# Reading the interface between a minibinder and a Lysobacter STAS/SEC14 protein

The starting design was a 63-residue helical minibinder against a STAS/SEC14 domain-containing protein from Lysobacter.

Target sequence: MDAPKVPFEVTFQLSGKRLRAEISGVHDTWEVMLSRWMDIADEVRRRRPTQLLVVDRMAGNPMAPGDRQRFIAALIGQGLEGVRIAYVEAHDDRIPLAESVEILARERGYAVRVFGNEAAASVWLTYGEE

Starting binder: MEKMLKKLSEEEKGKLYVEVYREVKKEFKKKGQRWSPALLRSKEYKKLFKKILKRKLKKIAKR

The binder's second helix lay across the target helices bearing Leu34, Met38, Arg70 and Ala74. Its third helix met the target's N-terminal stretch around Pro7, along with His27 and Val32. Binding was never measured, and every structure and outcome here was computed. All edits were to the binder, and the starting design served as the first running best.

## 1. Gly14Ala and Tyr21His

Gly14 grazed the target's Arg70, Ala73 and Ala74. Tyr21 rested against the target's Leu34, Ser35 and Met38 and hydrogen-bonded to Ser35. Against the running best, this variant lost heavily on predicted affinity. Ala14 pressed closer to the target, while His21 kept only Met38. Either crowding or the smaller ring could have been responsible.

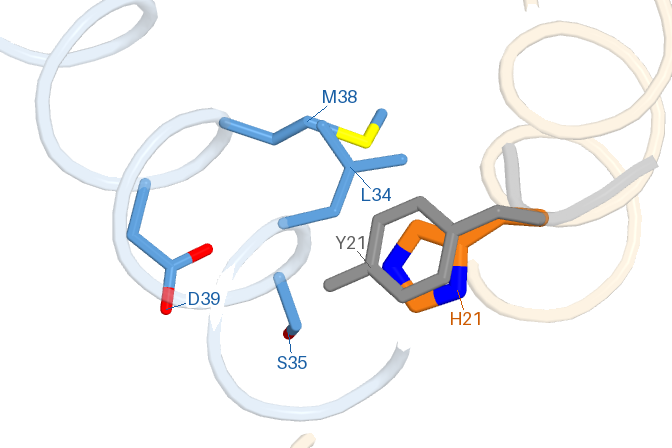
Tyr21His near target Leu34, Ser35 and Met38, with the old side chain gray, the new one orange and target residues blue, as in every close-up. Dashes in these pictures mark polar contacts in a single prediction; the text follows the consensus of the predictions, so the two can differ.

## 2. Glu11Gly and Arg22Glu

Glu11 touched the target's Ala73 and formed a salt bridge with its Arg108. Arg22 paired with target Asp42, hydrogen-bonded to Gln78 and sat near the like-charged Arg45. So edited, the binder was predicted to bind about as strongly, and neither edit was kept. Both salt bridges vanished, though binder Val18 gained contact with target Leu34. The contacts did not readily explain the tie.

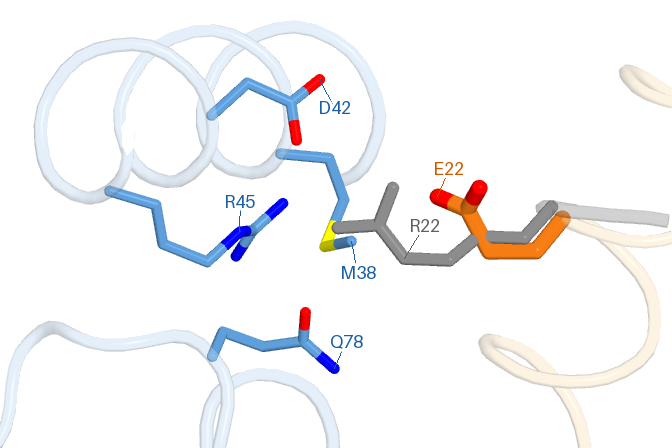
Arg22Glu beside target Asp42, Arg45 and Gln78.

## 3. Gly14Glu

Gly14 lay just against the target helix carrying Arg70, Ala73 and Ala74. In the model, the change seemed to hurt binding badly. No reliable binding pose emerged, probably because the helices approached too closely to admit a glutamate.

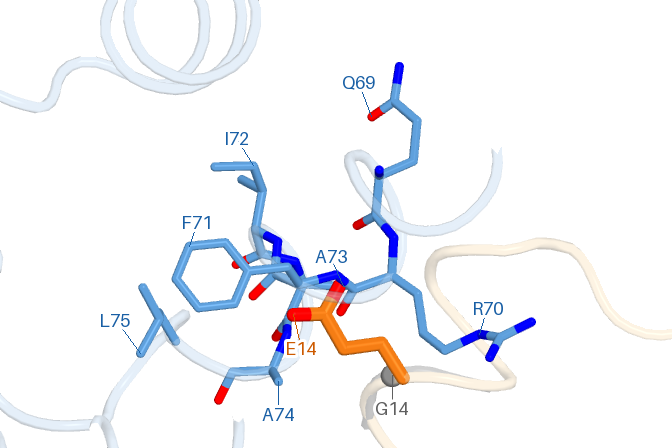
Gly14Glu overlaid on the earlier design's pose, beside target Arg70, Ala73 and Ala74.

## 4. Arg22Gln

Arg22 reached the target's Asp42 and Gln78. With this edit, the complex was expected to form less readily. Gln22 only brushed target Met38 and Gln78. Losing the salt bridge may have mattered, but variant 2 had lost it too and tied, so the explanation was incomplete.

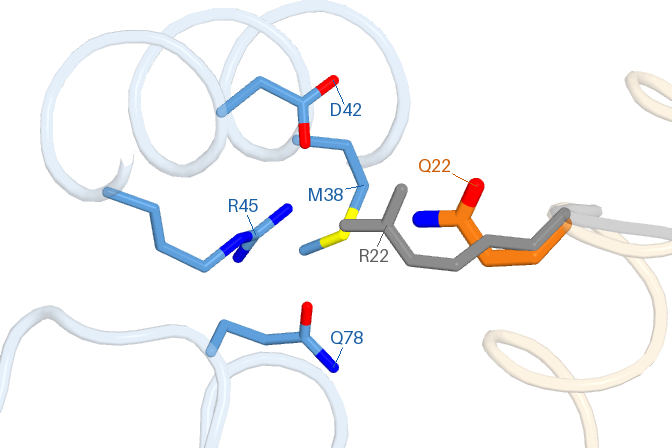
Arg22Gln among target Met38, Asp42, Arg45 and Gln78.

## 5. Glu10Met

Glu10 lay against the target's Gln69 and Arg70, forming a salt bridge with the latter. Against the running best, the variant lost on computed affinity. Met10 kept both neighbors but carried no charge, suggesting that an acid suited the surroundings of Arg70 better.

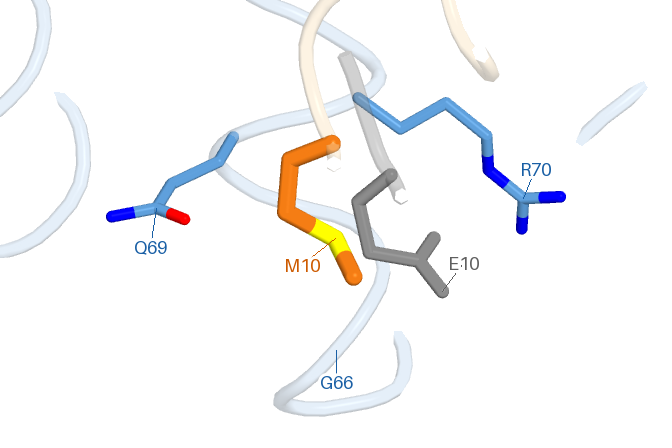
Glu10Met beside target Gln69 and Arg70.

## 6. Arg41Phe

Arg41 leaned on the target's Pro7 and His27 without a salt bridge. The edited binder was predicted to bind more strongly and became the running best. Phe41 kept those contacts and added target Val32. An aromatic ring plausibly suited this largely nonpolar patch better than an unpaired charge.

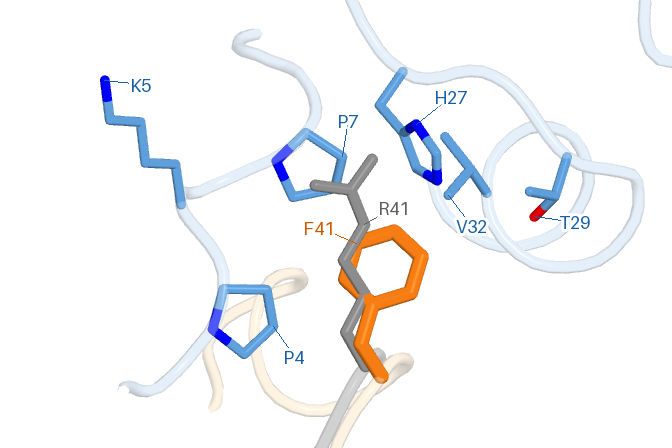
Arg41Phe near target Pro7, His27 and Val32.

## 7. Tyr21His and Phe41Gln

Tyr21 covered the target's Leu34, Ser35 and Met38, and Phe41 its Pro7, His27 and Val32. Together, the changes seemed to hurt modelled binding severely. His21 lost Leu34 and the hydrogen bond, while Gln41 merely skimmed target Lys5 and Pro7. Thinner packing at either site could have explained the drop.

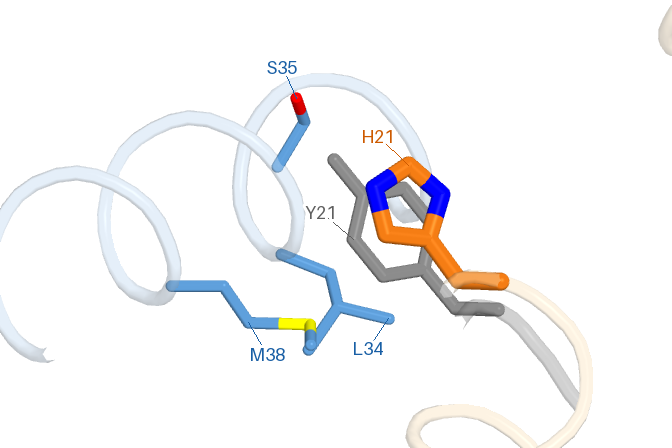
Tyr21His against target Leu34, Ser35 and Met38.

## 8. Glu10Pro

In the running best, Glu10 paired with the target's Arg70 and sat near its Asp67. After this edit, the complex was predicted to form less readily. Pro10 touched only target Gln69, and binder Glu11 lost its bridge to target Arg108. As with methionine, the missing charge was a possible cause, and proline may also have disturbed the helix.

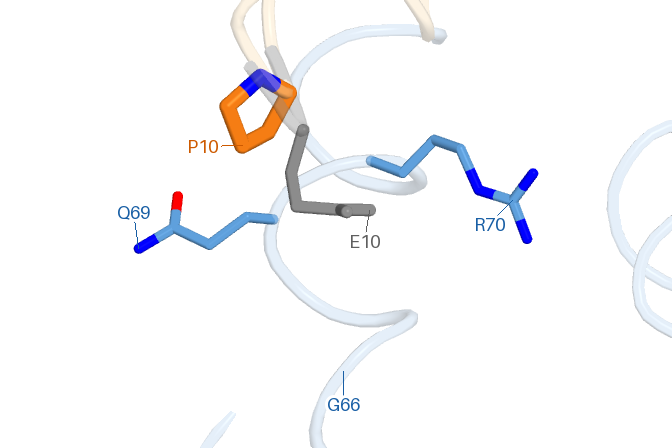
Glu10Pro near target Gly66, Gln69 and Arg70.

## 9. Ser36Pro

Ser36, in the loop before the third helix, lightly touched the target's Val6. The variant lost to the running best by a wide margin on predicted affinity. The model could not place it with confidence. So light a contact explained little, but serine may have helped start the helix, since its hydroxyl can cap exposed backbone amides.

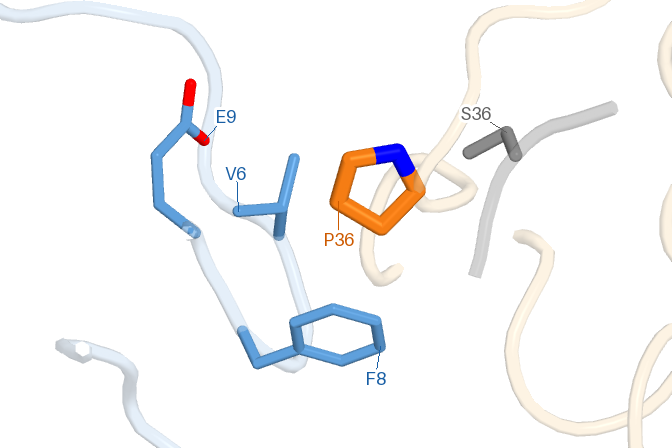
Ser36Pro near target Val6, Phe8 and Glu9.

## 10. Val18Arg and Ser36Glu

Val18 nestled between the target's Met38 and Ala74, while Ser36 grazed its Val6. With both edits, the binder was expected to bind far less strongly. No dependable pose was found. Arginine probably fitted poorly in valine's small nonpolar space, although the loop edit could also have been responsible.

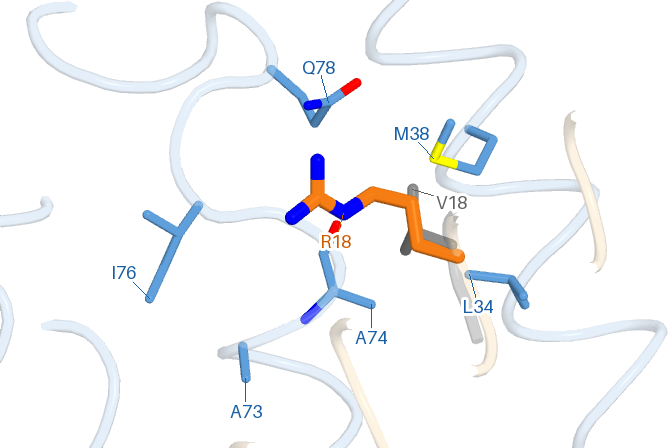
Val18Arg near target Leu34, Met38 and Ala74.

## 11. Tyr21Glu and Ser36Ala

Tyr21 packed along the target's Leu34 and Met38 and hydrogen-bonded to its Ser35, and Ser36 skimmed its Val6. The changes seemed to hurt predicted binding greatly. The pose was again uncertain. Placing a charge on a nonpolar surface and removing a possible helix cap were both plausible costs.

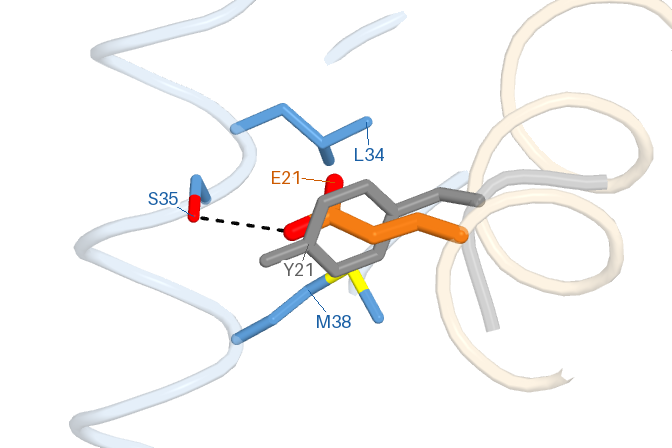
Tyr21Glu beside target Leu34, Ser35 and Met38.

## 12. Tyr21Val and Leu40Met

Tyr21 spanned the target's Leu34, Ser35 and Met38, and Leu40 touched its Val32. With these edits, the modelled complex formed much less readily. Val21 reached only Met38. Met40 spread onto target Phe8, Glu31 and Ser35, but binder Arg22 lost its salt bridge and Phe41 left target His27. The new contacts apparently did not make up for those lost.

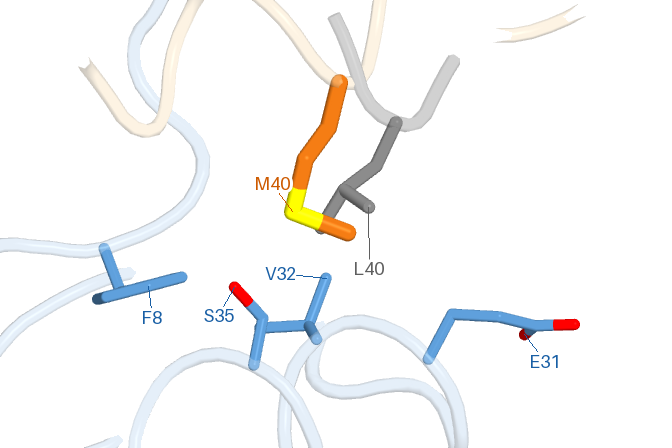
Leu40Met among target Phe8, Glu31, Val32 and Ser35.

## 13. Glu10Ile and Gly14His

Glu10 paired with the target's Arg70, and Gly14 lay close to its Ala73 and Ala74. Against the running best, this variant lost badly on computed affinity. It had no trustworthy pose. Earlier variants had disfavored both removing the acid and enlarging the glycine, so either edit may have contributed.

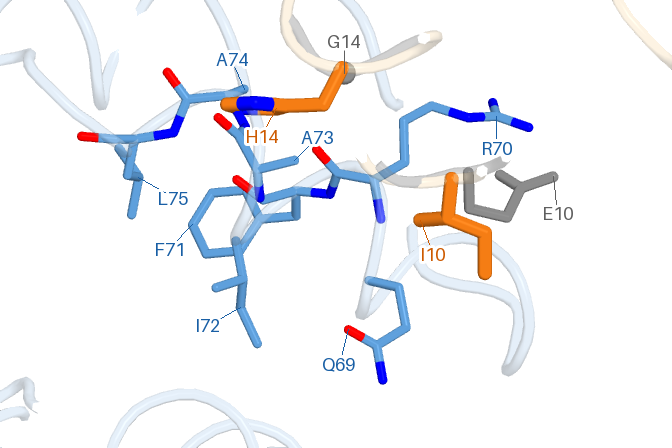
Glu10Ile and Gly14His overlaid on the earlier design's pose, beside target Gln69, Arg70, Ala73 and Ala74.

## 14. Glu11Asn and Pro37Leu

Glu11 bridged to the target's Arg108, while Pro37 fitted against its Val6, Pro7 and Phe8. The edited binder was predicted to bind much less strongly. Asn11 lost the bridge. Leu37 left Val6 and Pro7 for target Val10, Ser35, Arg36 and Asp39, and binder Tyr21 lost its hydrogen bond to Ser35. The bulkier leucine may have shifted the binder, though its effect was not isolated.

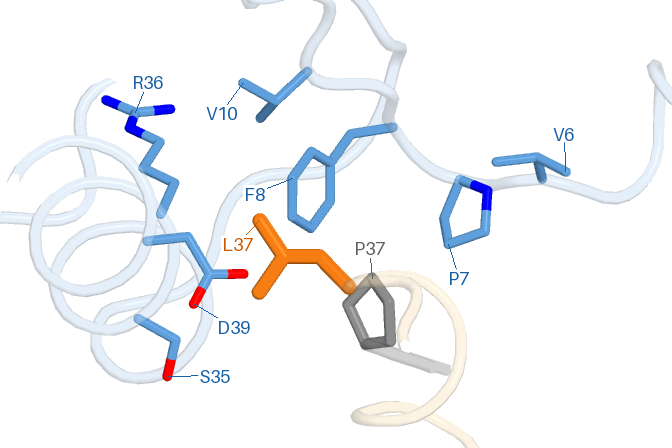
Pro37Leu near target Val6, Pro7, Phe8, Ser35 and Asp39.

## 15. Glu11Asp and Tyr17Asp

Glu11 met the target's Ala73 and Arg108, and Tyr17 lay on its Trp30 and Arg70. The changes seemed to help predicted binding, and both joined Phe41 in the new running best. Asp11 preserved the contacts of Glu11. Asp17 hydrogen-bonded to Trp30 and took over the Arg70 salt bridge from binder Glu10. This polar pairing was a plausible source of the gain, but neither edit was tried alone.

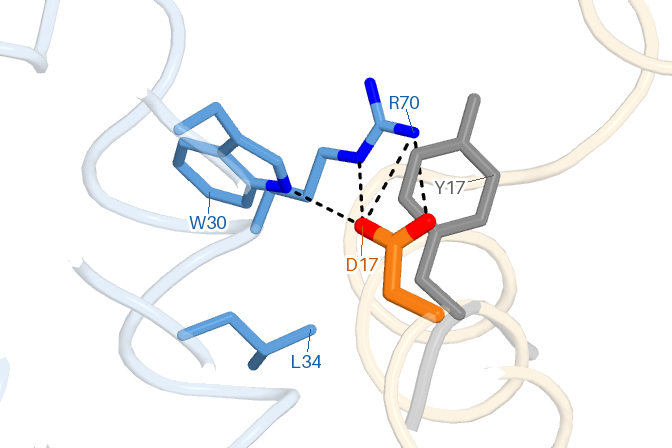
Tyr17Asp beside target Trp30, Leu34 and Arg70.

## 16. Ala38Leu and Leu40Gln

The binder's Ala38 touched target Val6, and its Leu40 touched target Val32. After these edits, the complex was expected to form far less readily. Leu38 moved to target Phe8, and Gln40 hydrogen-bonded to target Ser35, while binder Tyr21 lost both that partner and Leu34. Added bulk or competition for Ser35 may have unseated the tyrosine.

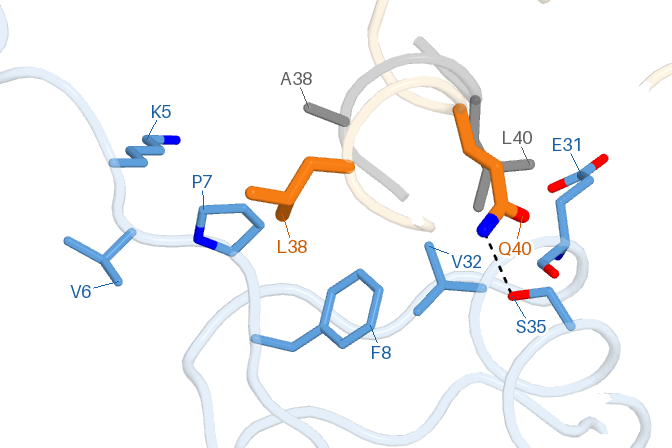
Ala38Leu and Leu40Gln near target Val6, Phe8, Val32 and Ser35.

## 17. Lys15Glu and Pro37Ile

Lys15 brushed the target's Ala73, Ala74 and Ile76, and Pro37 sat against its Val6, Pro7 and Phe8. Against the running best, the variant lost heavily on predicted affinity. Glu15 grazed only Ala73, and Ile37 kept only Phe8. As in variant 14, a larger residue seemed unable to copy proline's fit, though the charge reversal could also have mattered.

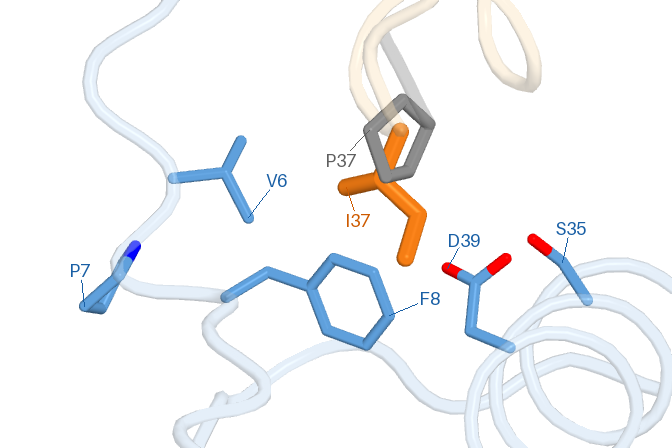
Pro37Ile beside target Val6, Pro7 and Phe8.

## The best design and what the target wants

Variant 15 was the best overall, carrying Glu11Asp, Tyr17Asp and Arg41Phe. Its interface was modelled with confidence, and it was predicted to bind better than the starting design.

Final binder: MEKMLKKLSEDEKGKLDVEVYREVKKEFKKKGQRWSPALLFSKEYKKLFKKILKRKLKKIAKR

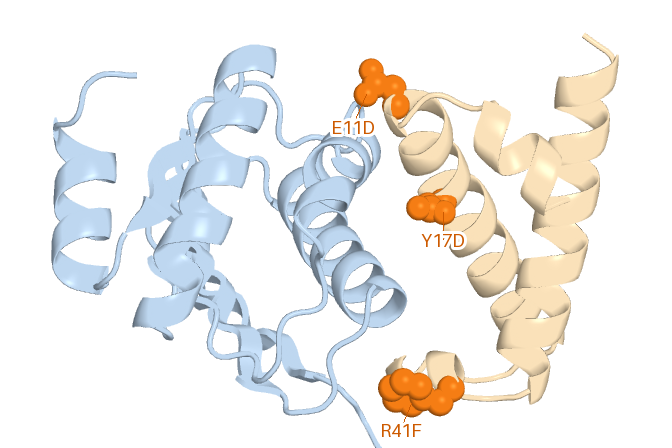
The final complex, with the target pale blue, the binder pale orange and side chains that differed from the start as orange spheres.

On the second helix, the predictions favored acids at binder positions 10, 11 and 17, facing the target's Arg70 and Arg108, although the Arg108 bridge was lost in one tie. They favored glycine at 14, where the helices came close, a compact nonpolar residue at 18, and tyrosine at 21 to cover target Leu34 and Met38 and hydrogen-bond to Ser35. Arginine at 22 did better than glutamine, but the need for its charge remained uncertain.

Around the third helix, they favored serine at 36, proline and alanine at 37 and 38 against the target's N-terminal stretch, leucine at 40, and phenylalanine at 41 over target Pro7, His27 and Val32. The evidence for positions 11, 17, 18, 21, 37, 38 and 40 came only from paired edits. With that caution, the predictions argued against adding bulk at 14, 18, 37 or 38, putting proline at 10 or 36, and giving up the aromatic packing at 21 or 41.